A lysine on an exposed strand stands out at this site on LptE, the LPS-assembly lipoprotein of Methylococcus. The starting design, an 81-residue minibinder, surrounds it with acidic side chains and lays two helices across the neighboring strands and a loop rich in isoleucine and proline. All structures and binding changes described here are computational predictions, and none has been observed at the bench.

The target sequence is: MSVEKTCRYLSLFLVASLTGCGFHLRGSETSDGAGQVLFLEKAGSTRVGSRLPDAIRLTGAQLTRNMVDAKGVIRILKETDERRTMSLNLGGRGNLFDLYTRVRYEVTTPQGEIIIPPQEVEVKREYFNNQLSPIGQGEEESLLRSEMERELAETLVRRVLIEMSRNPGGKS

The starting binder is: SQQKLRRMQQAEKKQEKKVFAQMDEVQRLFKQYQQAKQQGASKQKQQQLYQQLQKSHKQLIQLAKIDMRMEADIAAEKAAQ

This is the structural model for those sequences.
């Protein structure tokens, strides 16, 4: 074993341990929200809104209980679900569906100045009725809806943080 | 009854349409206001657009509150049936 190979191997191992897998838990989180303080107005009144606290936490943004401390106040204006039958089986029953979850939201300062005007985010899933599934059709759709709501909340928060970084507080 | 529920849903759809129309108006005014700020329009023009925007936004909030109440009433009626 040459000393040169041993030193190079140790250097690679040391770098790998410094950047190691321990940061994977933080790797599924982002720091895009660092330094941002958000307030949620009546978010618990909707299914997607109830997922916003966890979605915000994943970004490193702070969720405040005091509106006056926030740099942005998130308000959900409308949440809708839709199911469209896309094809029928030979018995005339739906077997392929498109599922939608849509949220329209805005972001203001605590004083009501608009930072992000009303806009929509949407998640779509295709859902096939598989009669061989070990769970019923209603349970499978419910699981998809739950995943769609979580994903939409995460997408909403990410878009909020991107837009706020482009327009960093109109009051400064 | 189902007839009551259908009337409530029809009324909510009309209210929802008003909410969406007001959202479009707020978006339009927001773009005009931001453009005036970027282009250095007079303070009078910027203040005029800001006040129009704020009035339109207050209207949107009121319309959305009404629609949310209608949705809650529909949900309660469905649970009672």
């Amino acid at each position: 074993m040459s000393v040169e190979k041993t030193c190079r191997y140790l250097s690679l191992f040391l770098v790998a341990s410094l950047t190691g897998c321990g940061f994977h838990l933080r790797g599924s989180e982002t720091s895009d929200g660092a330094g941002q303080v958000l307030f949620l107005e009546k978010a618990g009144s909707t299914r997607v809104g109830s997922r916003l606290p966890d979605a915000i936490r994943l970004t490193g943004a702070q969720l405040t209980r005091n509106m006056v401390d926030a740099k942005g106040v998130i308000r959900i204006l409308k949440e809708t679900d839709e199911r469209r039958t896309m094809s029928l089986n030979l018995g005339g029953r739906g077997n392929l569906f498109d599922l939608y979850t849509r949220v329209r939201y805005e972001v203001t300062t605590p004083q009501g100045e608009i930072i992000i005007p009303p806009q929509e985010v949407e998640v779509k899933r295709e859902y096939f009725n598989n009669q061989l599934s070990p769970i019923g059709q209603g349970e499978e759709e419910s699981l998809l809806r739950s995943e769609m709501e979580r994903e939409l909340a995460e997408t909403l928060v990410r878009r909020v943080l991107i837009e706020m970084s482009r327009n960093p507080g109109g009051k400064s | 009854s189902q007839q009551k529920l259908r009337r409530m849903q029809q009324a909510e759809k009309k209210q929802e349409k008003k909410v969406f129309a007001q959202m479009d108006e707020v978006q339009r005014l927001f773009k005009q206001y931001q453009q005036a700020k970027q282009q250095g329009a007079s303070k009078q023009k910027q203040q005029q657009l800001y006040q129009q925007l704020q009035k339109s936004h207050k209207q949107l909030i009121q319309l959305a509150k009404i629609d949310m109440r209608m949705e809650a009433d529909i949900a309660a009626e469905k649970a009672a049936q």

The lysine is target Lys78, and the loop runs from Gly112 to Pro118. Each mutant is made from the best design so far, the incumbent, and compared with it.

The first mutation is H57Q. Binder His57, on helix 2, hydrogen-bonds to target Glu106 and lies against both that residue and Ile114. Predicted binding after H57Q is far worse than that of the incumbent, and the mutant cannot be placed on the target with confidence. Glutamine can also donate a hydrogen bond, so the flat, rigid imidazole probably offers something more, perhaps a donor held in position by a ring that also covers the isoleucine. His57 stays.

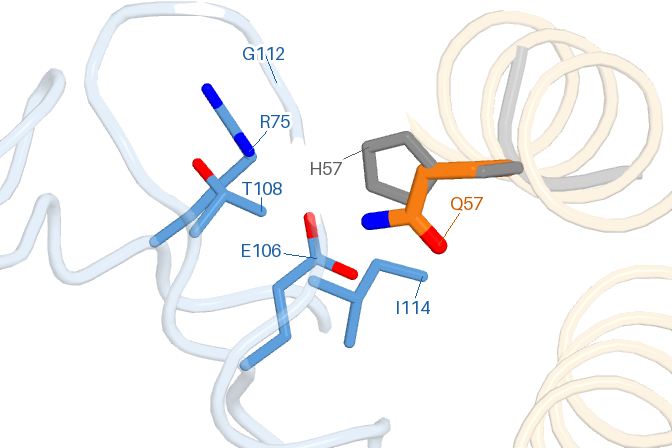
H57Q is laid onto the earlier design's pose, with the old side chain in gray, the new one in orange, and target residues including Glu106 and Ile114 in blue. These views use one predicted model apiece and draw its polar contacts as dashes; only those that persist from model to model count as bonds in the text.

On helix 1, binder Phe30 rests on Ile114, Ile115 and Pro117 of the target loop, and F30Y adds a hydroxyl to its ring. When binding is computed for this mutant, the result is a large gain over the incumbent. Tyr30 still covers Ile114 and Pro117, and it now hydrogen-bonds to the backbone of Ile115. The likely advantage is that one side chain serves both the loop's greasy side chains and its polar main chain. The F30Y mutant becomes the incumbent.

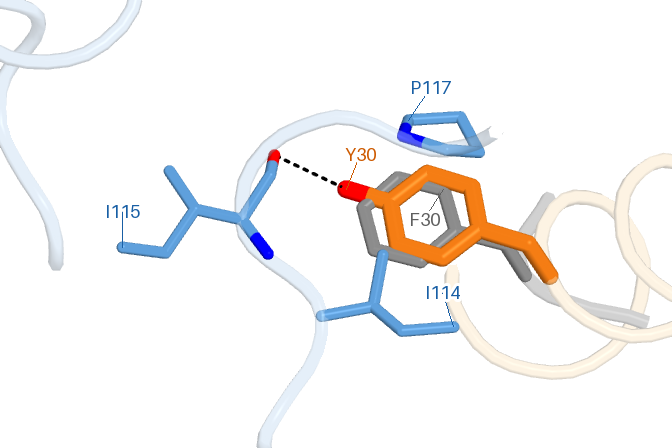
F30Y is shown with target Ile114, Ile115 and Pro117.

E71H replaces binder Glu71, on helix 2, which forms a salt bridge with target Lys78. The binder bearing E71H is predicted to stick far less well than the incumbent. No reliable binding mode emerges. Histidine is mostly uncharged at neutral pH and presumably makes a poor substitute for a carboxylate beside a lysine, so the mutation is dropped.

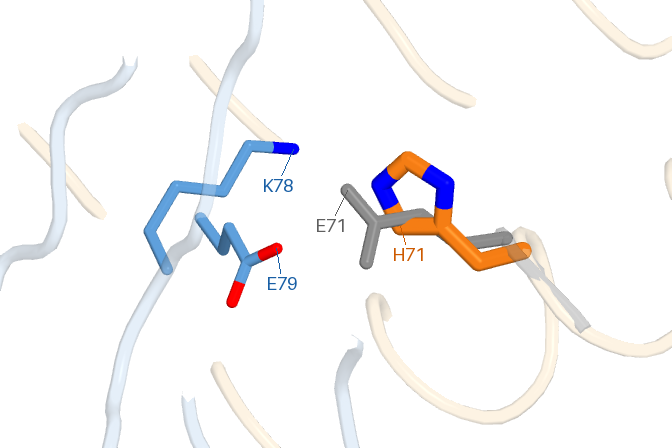
E71H is superimposed on the earlier pose, near target Lys78 and Glu79.

H57F puts a phenyl ring in place of the binder histidine that touches target Ile114 and hydrogen-bonds to Glu106. The modelled interaction suffers badly, and the binder's position becomes uncertain. Phenylalanine offers a ring without polarity, where glutamine offered polarity without a ring. Taken together, the two mutants suggest that this spot needs both, and His57 is again retained.

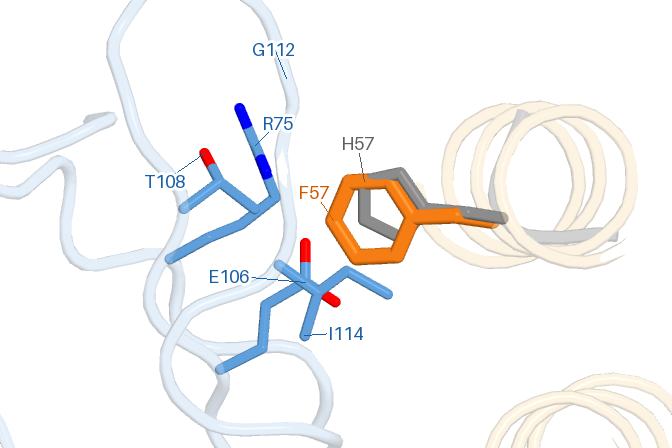
H57F is overlaid on the earlier pose, with target Arg75, Glu106, Thr108 and Ile114.

Binder Asp67, on helix 2, is another salt-bridge partner of target Lys78, and D67Y exchanges it for a bulky, neutral aromatic. Binding after D67Y is expected to be much weaker than the incumbent's. The binder adopts a different pose, with Tyr67 against target Leu90, outside the original site. Lost charge, added bulk or both may disfavor the original arrangement, and the new hydrophobic contact apparently does not compensate. Asp67 is kept.

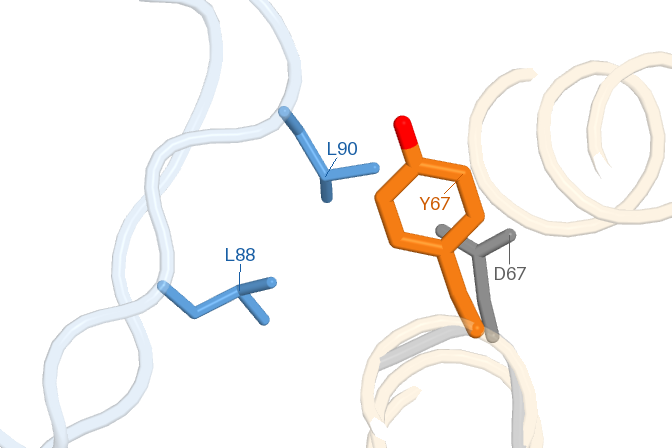
D67Y is shown with target Leu88 and Leu90, the old binder laid onto the mutant's pose.

The next mutant combines E12Q, L53I and M68S. Binder Glu12, on helix 1, pairs with target Lys78, while on helix 2 Leu53 touches target Ile114 and Met68 touches target Leu77. The calculation of binding returns a large loss relative to the incumbent, with no trustworthy placement. The set removes a charge, puts a beta-branched residue in a helix and trades a long hydrophobic side chain for a small polar one. Any of these could hurt, and their effects cannot be separated. None is carried forward.

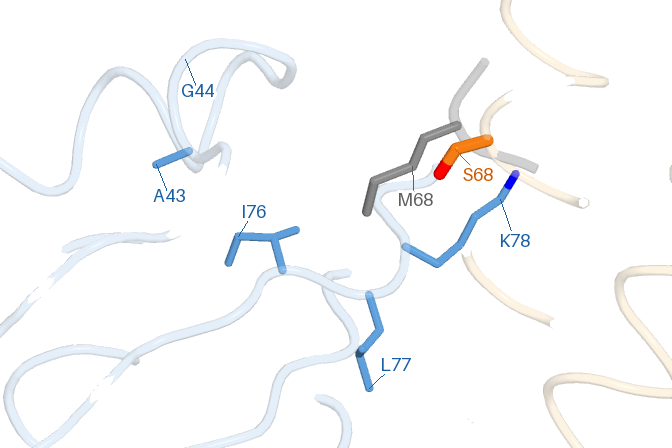
M68S is shown with target residues including Ile76, Leu77 and Lys78.

V26M lengthens binder Val26, which sits on helix 1 against target Pro118. The binder carrying it is predicted to hold the target far more weakly than the incumbent does. There is no dependable pose in which to inspect the methionine. Since both residues are hydrophobic, size or shape is the likelier problem: the space over the proline may admit only a compact side chain. Val26 remains.

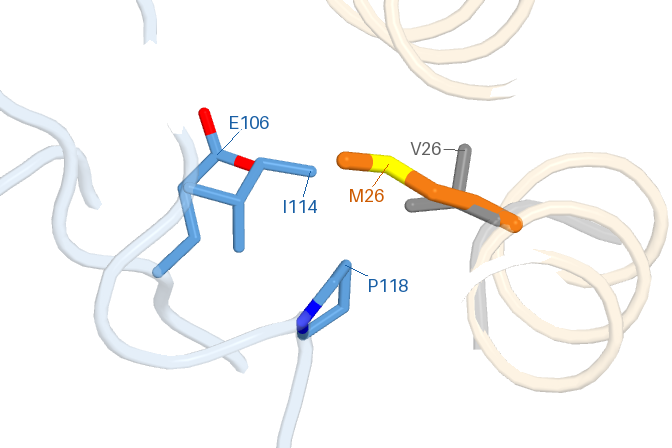
V26M is placed on the earlier pose, beside target Glu106, Ile114 and Pro118.

R7K, Q27N and Q34K arrive together on helix 1. Binder Arg7 has no persistent contact with the target, Gln27 lies on target Pro118 and hydrogen-bonds to its backbone, and Gln34 only grazes target Ser172. The predicted interaction benefits greatly. Asn27 keeps the hydrogen bond to the Pro118 backbone but now leans on Pro117, while neither new lysine engages the target steadily. Q27N is the tempting explanation, since a shorter amide can make the same bond with less flexibility to give up, but no mutant isolates it. All three mutations join F30Y in the new incumbent.

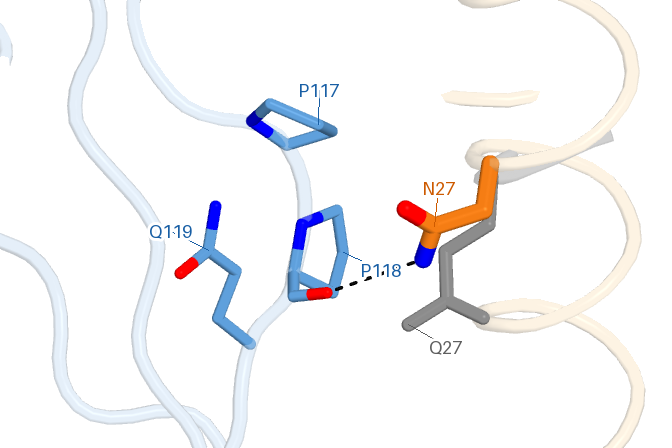
Q27N is shown with target Pro117, Pro118 and Gln119.

E16L changes binder Glu16, on helix 1, which both lies along target Lys78 and forms a salt bridge with it. Computed binding after E16L falls far below that of the incumbent, and no well-defined complex is found. Leucine could in principle cover the lysine's aliphatic stem, but it offers nothing to the charged tip, which suggests that the carboxylate matters here. Glu16 is kept.

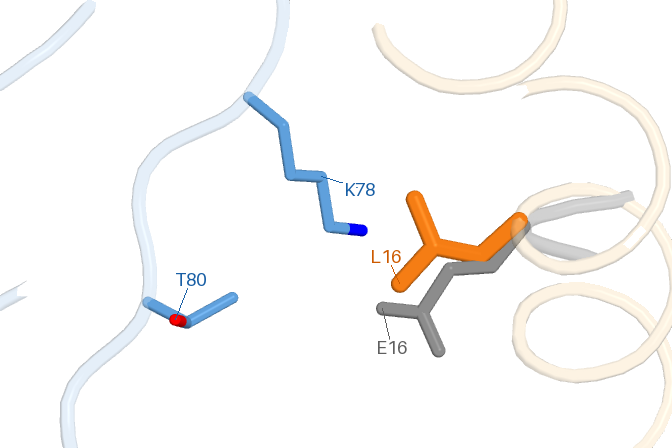
E16L is laid onto the earlier pose, with target Lys78 and Thr80.

Binder Leu60, on helix 2, makes only glancing contact with target Leu77, Glu106 and Pro118, and L60F enlarges it. Here the prediction for binding is a loss relative to the incumbent. Phe60 does settle against Leu77 and Pro118, and binder Phe20, Tyr30 and Tyr50 pick up contacts with target Glu120, Ile115 and Glu113, respectively. Target Lys78, however, loses its salt bridge to binder Glu12 and its packing against Glu16 and Phe20. The larger ring seems to gain contact in the middle of the site at the expense of the grip on the lysine, and it is not adopted.

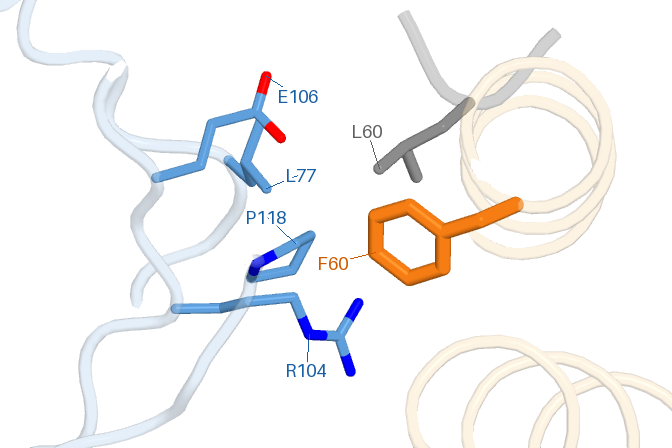
L60F is shown among target Leu77, Arg104, Glu106 and Pro118.

Q15M alters binder Gln15, a helix 1 residue with no lasting target contact. In the model, this mutant sticks about as well as the incumbent. Met15 likewise stays clear of the target, which probably explains the indifference. Elsewhere, binder Tyr50 gains packing and a hydrogen bond with target Glu113, to no evident advantage. The incumbent is unchanged.

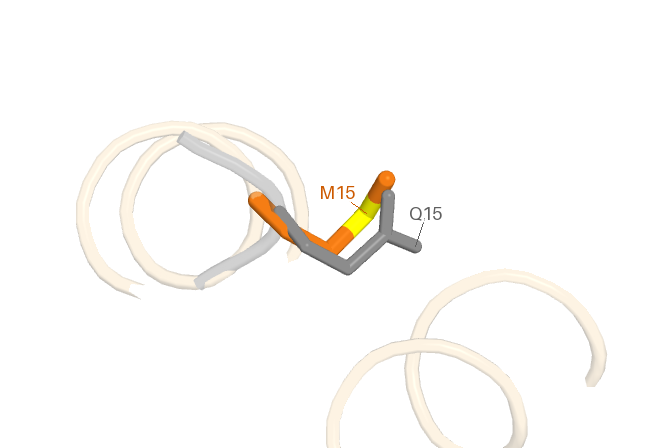
Q15M is shown with no target residue close enough to be drawn.

F20W enlarges the ring of binder Phe20, on helix 1, which lies against target Lys78 and Arg104. The computed interaction suffers. Trp20 keeps the contact with Arg104 but gives up Lys78. A phenyl ring can cover the aliphatic stems of both basic residues, whereas the larger indole apparently cannot sit in the same way. Phe20 stays.

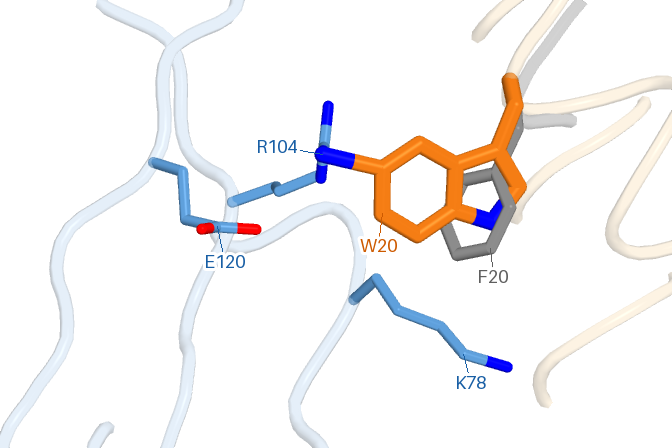
F20W is shown with target Lys78, Arg104 and Glu120.

F20Q, N27M and I61F are then made in one mutant. Binder Phe20 spans target Lys78 and Arg104, Asn27 touches target Pro117 and bonds to the Pro118 backbone, and Ile61, on helix 2, rests against target Arg75. Binding after these mutations is predicted to be far poorer than the incumbent's, and the docking is left unresolved. The missing ring, the missing amide and the extra bulk near Arg75 are all plausible causes, which this mutant cannot distinguish. The set is discarded.

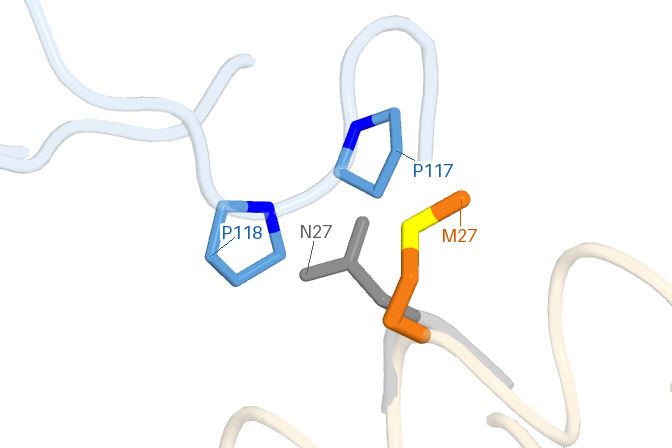
N27M is superimposed on the earlier pose, beside target Pro117 and Pro118.

F20Q by itself replaces the binder ring over target Lys78 and Arg104 with a flexible amide. The binding calculation gives a large loss against the incumbent. Gln20 hydrogen-bonds to Arg104, but the pose shifts, so that binder Met23 leaves target Leu77 and binder Ile61 leaves target Arg75. Along with F20W, this suggests that a ring of phenylalanine's size helps seat both helices. F20Q could be enough to explain the preceding mutant's loss, though that does not clear N27M or I61F. Phe20 is retained.

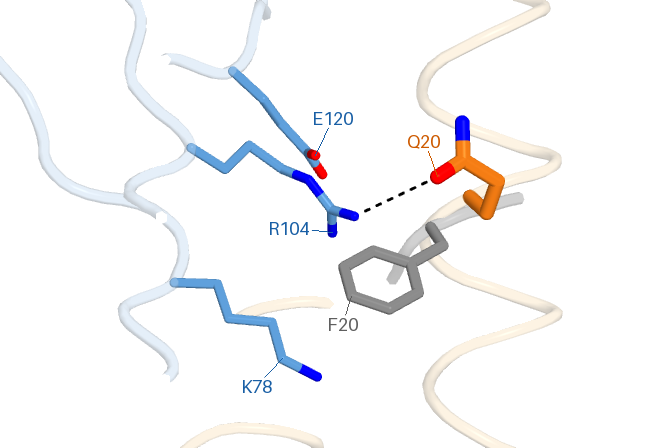
F20Q is shown with target Lys78, Arg104 and Glu120.

M68W puts an indole on helix 2 in place of binder Met68, which in the incumbent just brushes target Ile76. The predicted interaction is essentially unaffected. Trp68 lies against target Lys42 and hydrogen-bonds to the backbone of target Leu77, and binder Tyr50 again gains packing and a hydrogen bond with target Glu113. The contacts do not explain why these additions bring no gain. Met68 is kept.

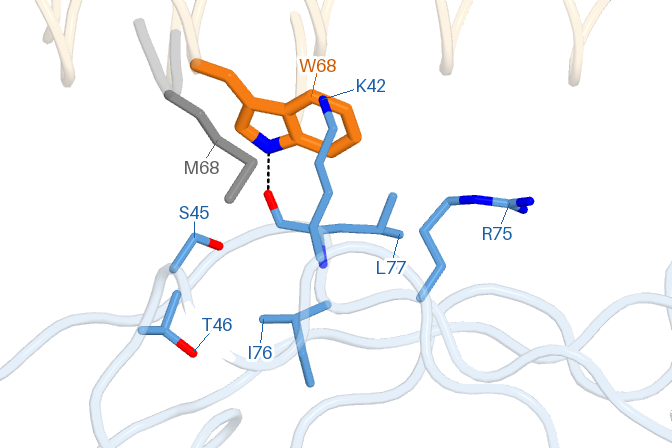
M68W is shown with target residues including Lys42, Ile76 and Leu77.

The best design overall carries R7K, Q27N, F30Y and Q34K. It is predicted to bind far better than the starting design, and its interface is modelled with confidence.

Its sequence is: SQQKLRKMQQAEKKQEKKVFAQMDEVNRLYKQYKQAKQQGASKQKQQQLYQQLQKSHKQLIQLAKIDMRMEADIAAEKAAQ

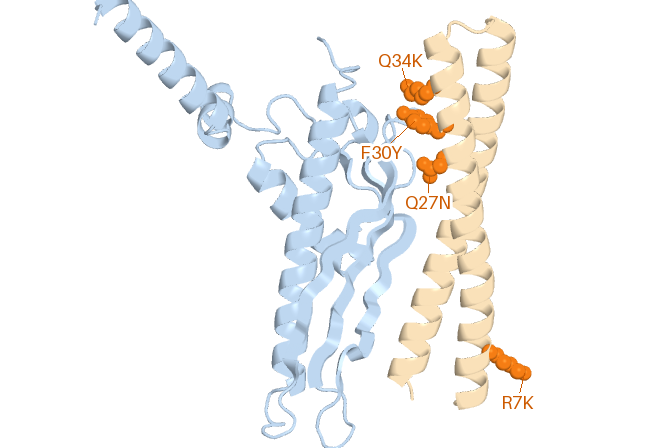
The whole final complex is shown with the target in pale blue, the binder in pale orange, and the side chains that differ from the start as orange spheres.

What the predictions favor on this target begins with an acidic collar around Lys78, supplied by binder Glu12, Glu16, Asp67 and Glu71. The last three each fare badly when singly replaced by an uncharged residue, while Glu12 is changed only in combination. Beside them, position 20 prefers phenylalanine, lying across target Lys78 and Arg104, to a larger ring or an amide. Position 57 prefers histidine, which can bond to target Glu106 while covering Ile114.

Along the target loop, the models favor close-fitting side chains and hydrogen bonds to the main chain: a compact valine at binder position 26, tyrosine at 30 reaching the Ile115 backbone, and an amide at 27 reaching the Pro118 backbone, asparagine in the best design. Binder Met23, Leu53 and Ile61 complete the hydrophobic face, though none is tested alone. The changes to avoid are neutralizing the acids, trading away either the ring or the polarity of His57, and adding bulk at positions 20, 26 or 60. Extra contacts at the rim bring no predicted gain here, and added packing in the center does not appear to repay a looser hold on Lys78.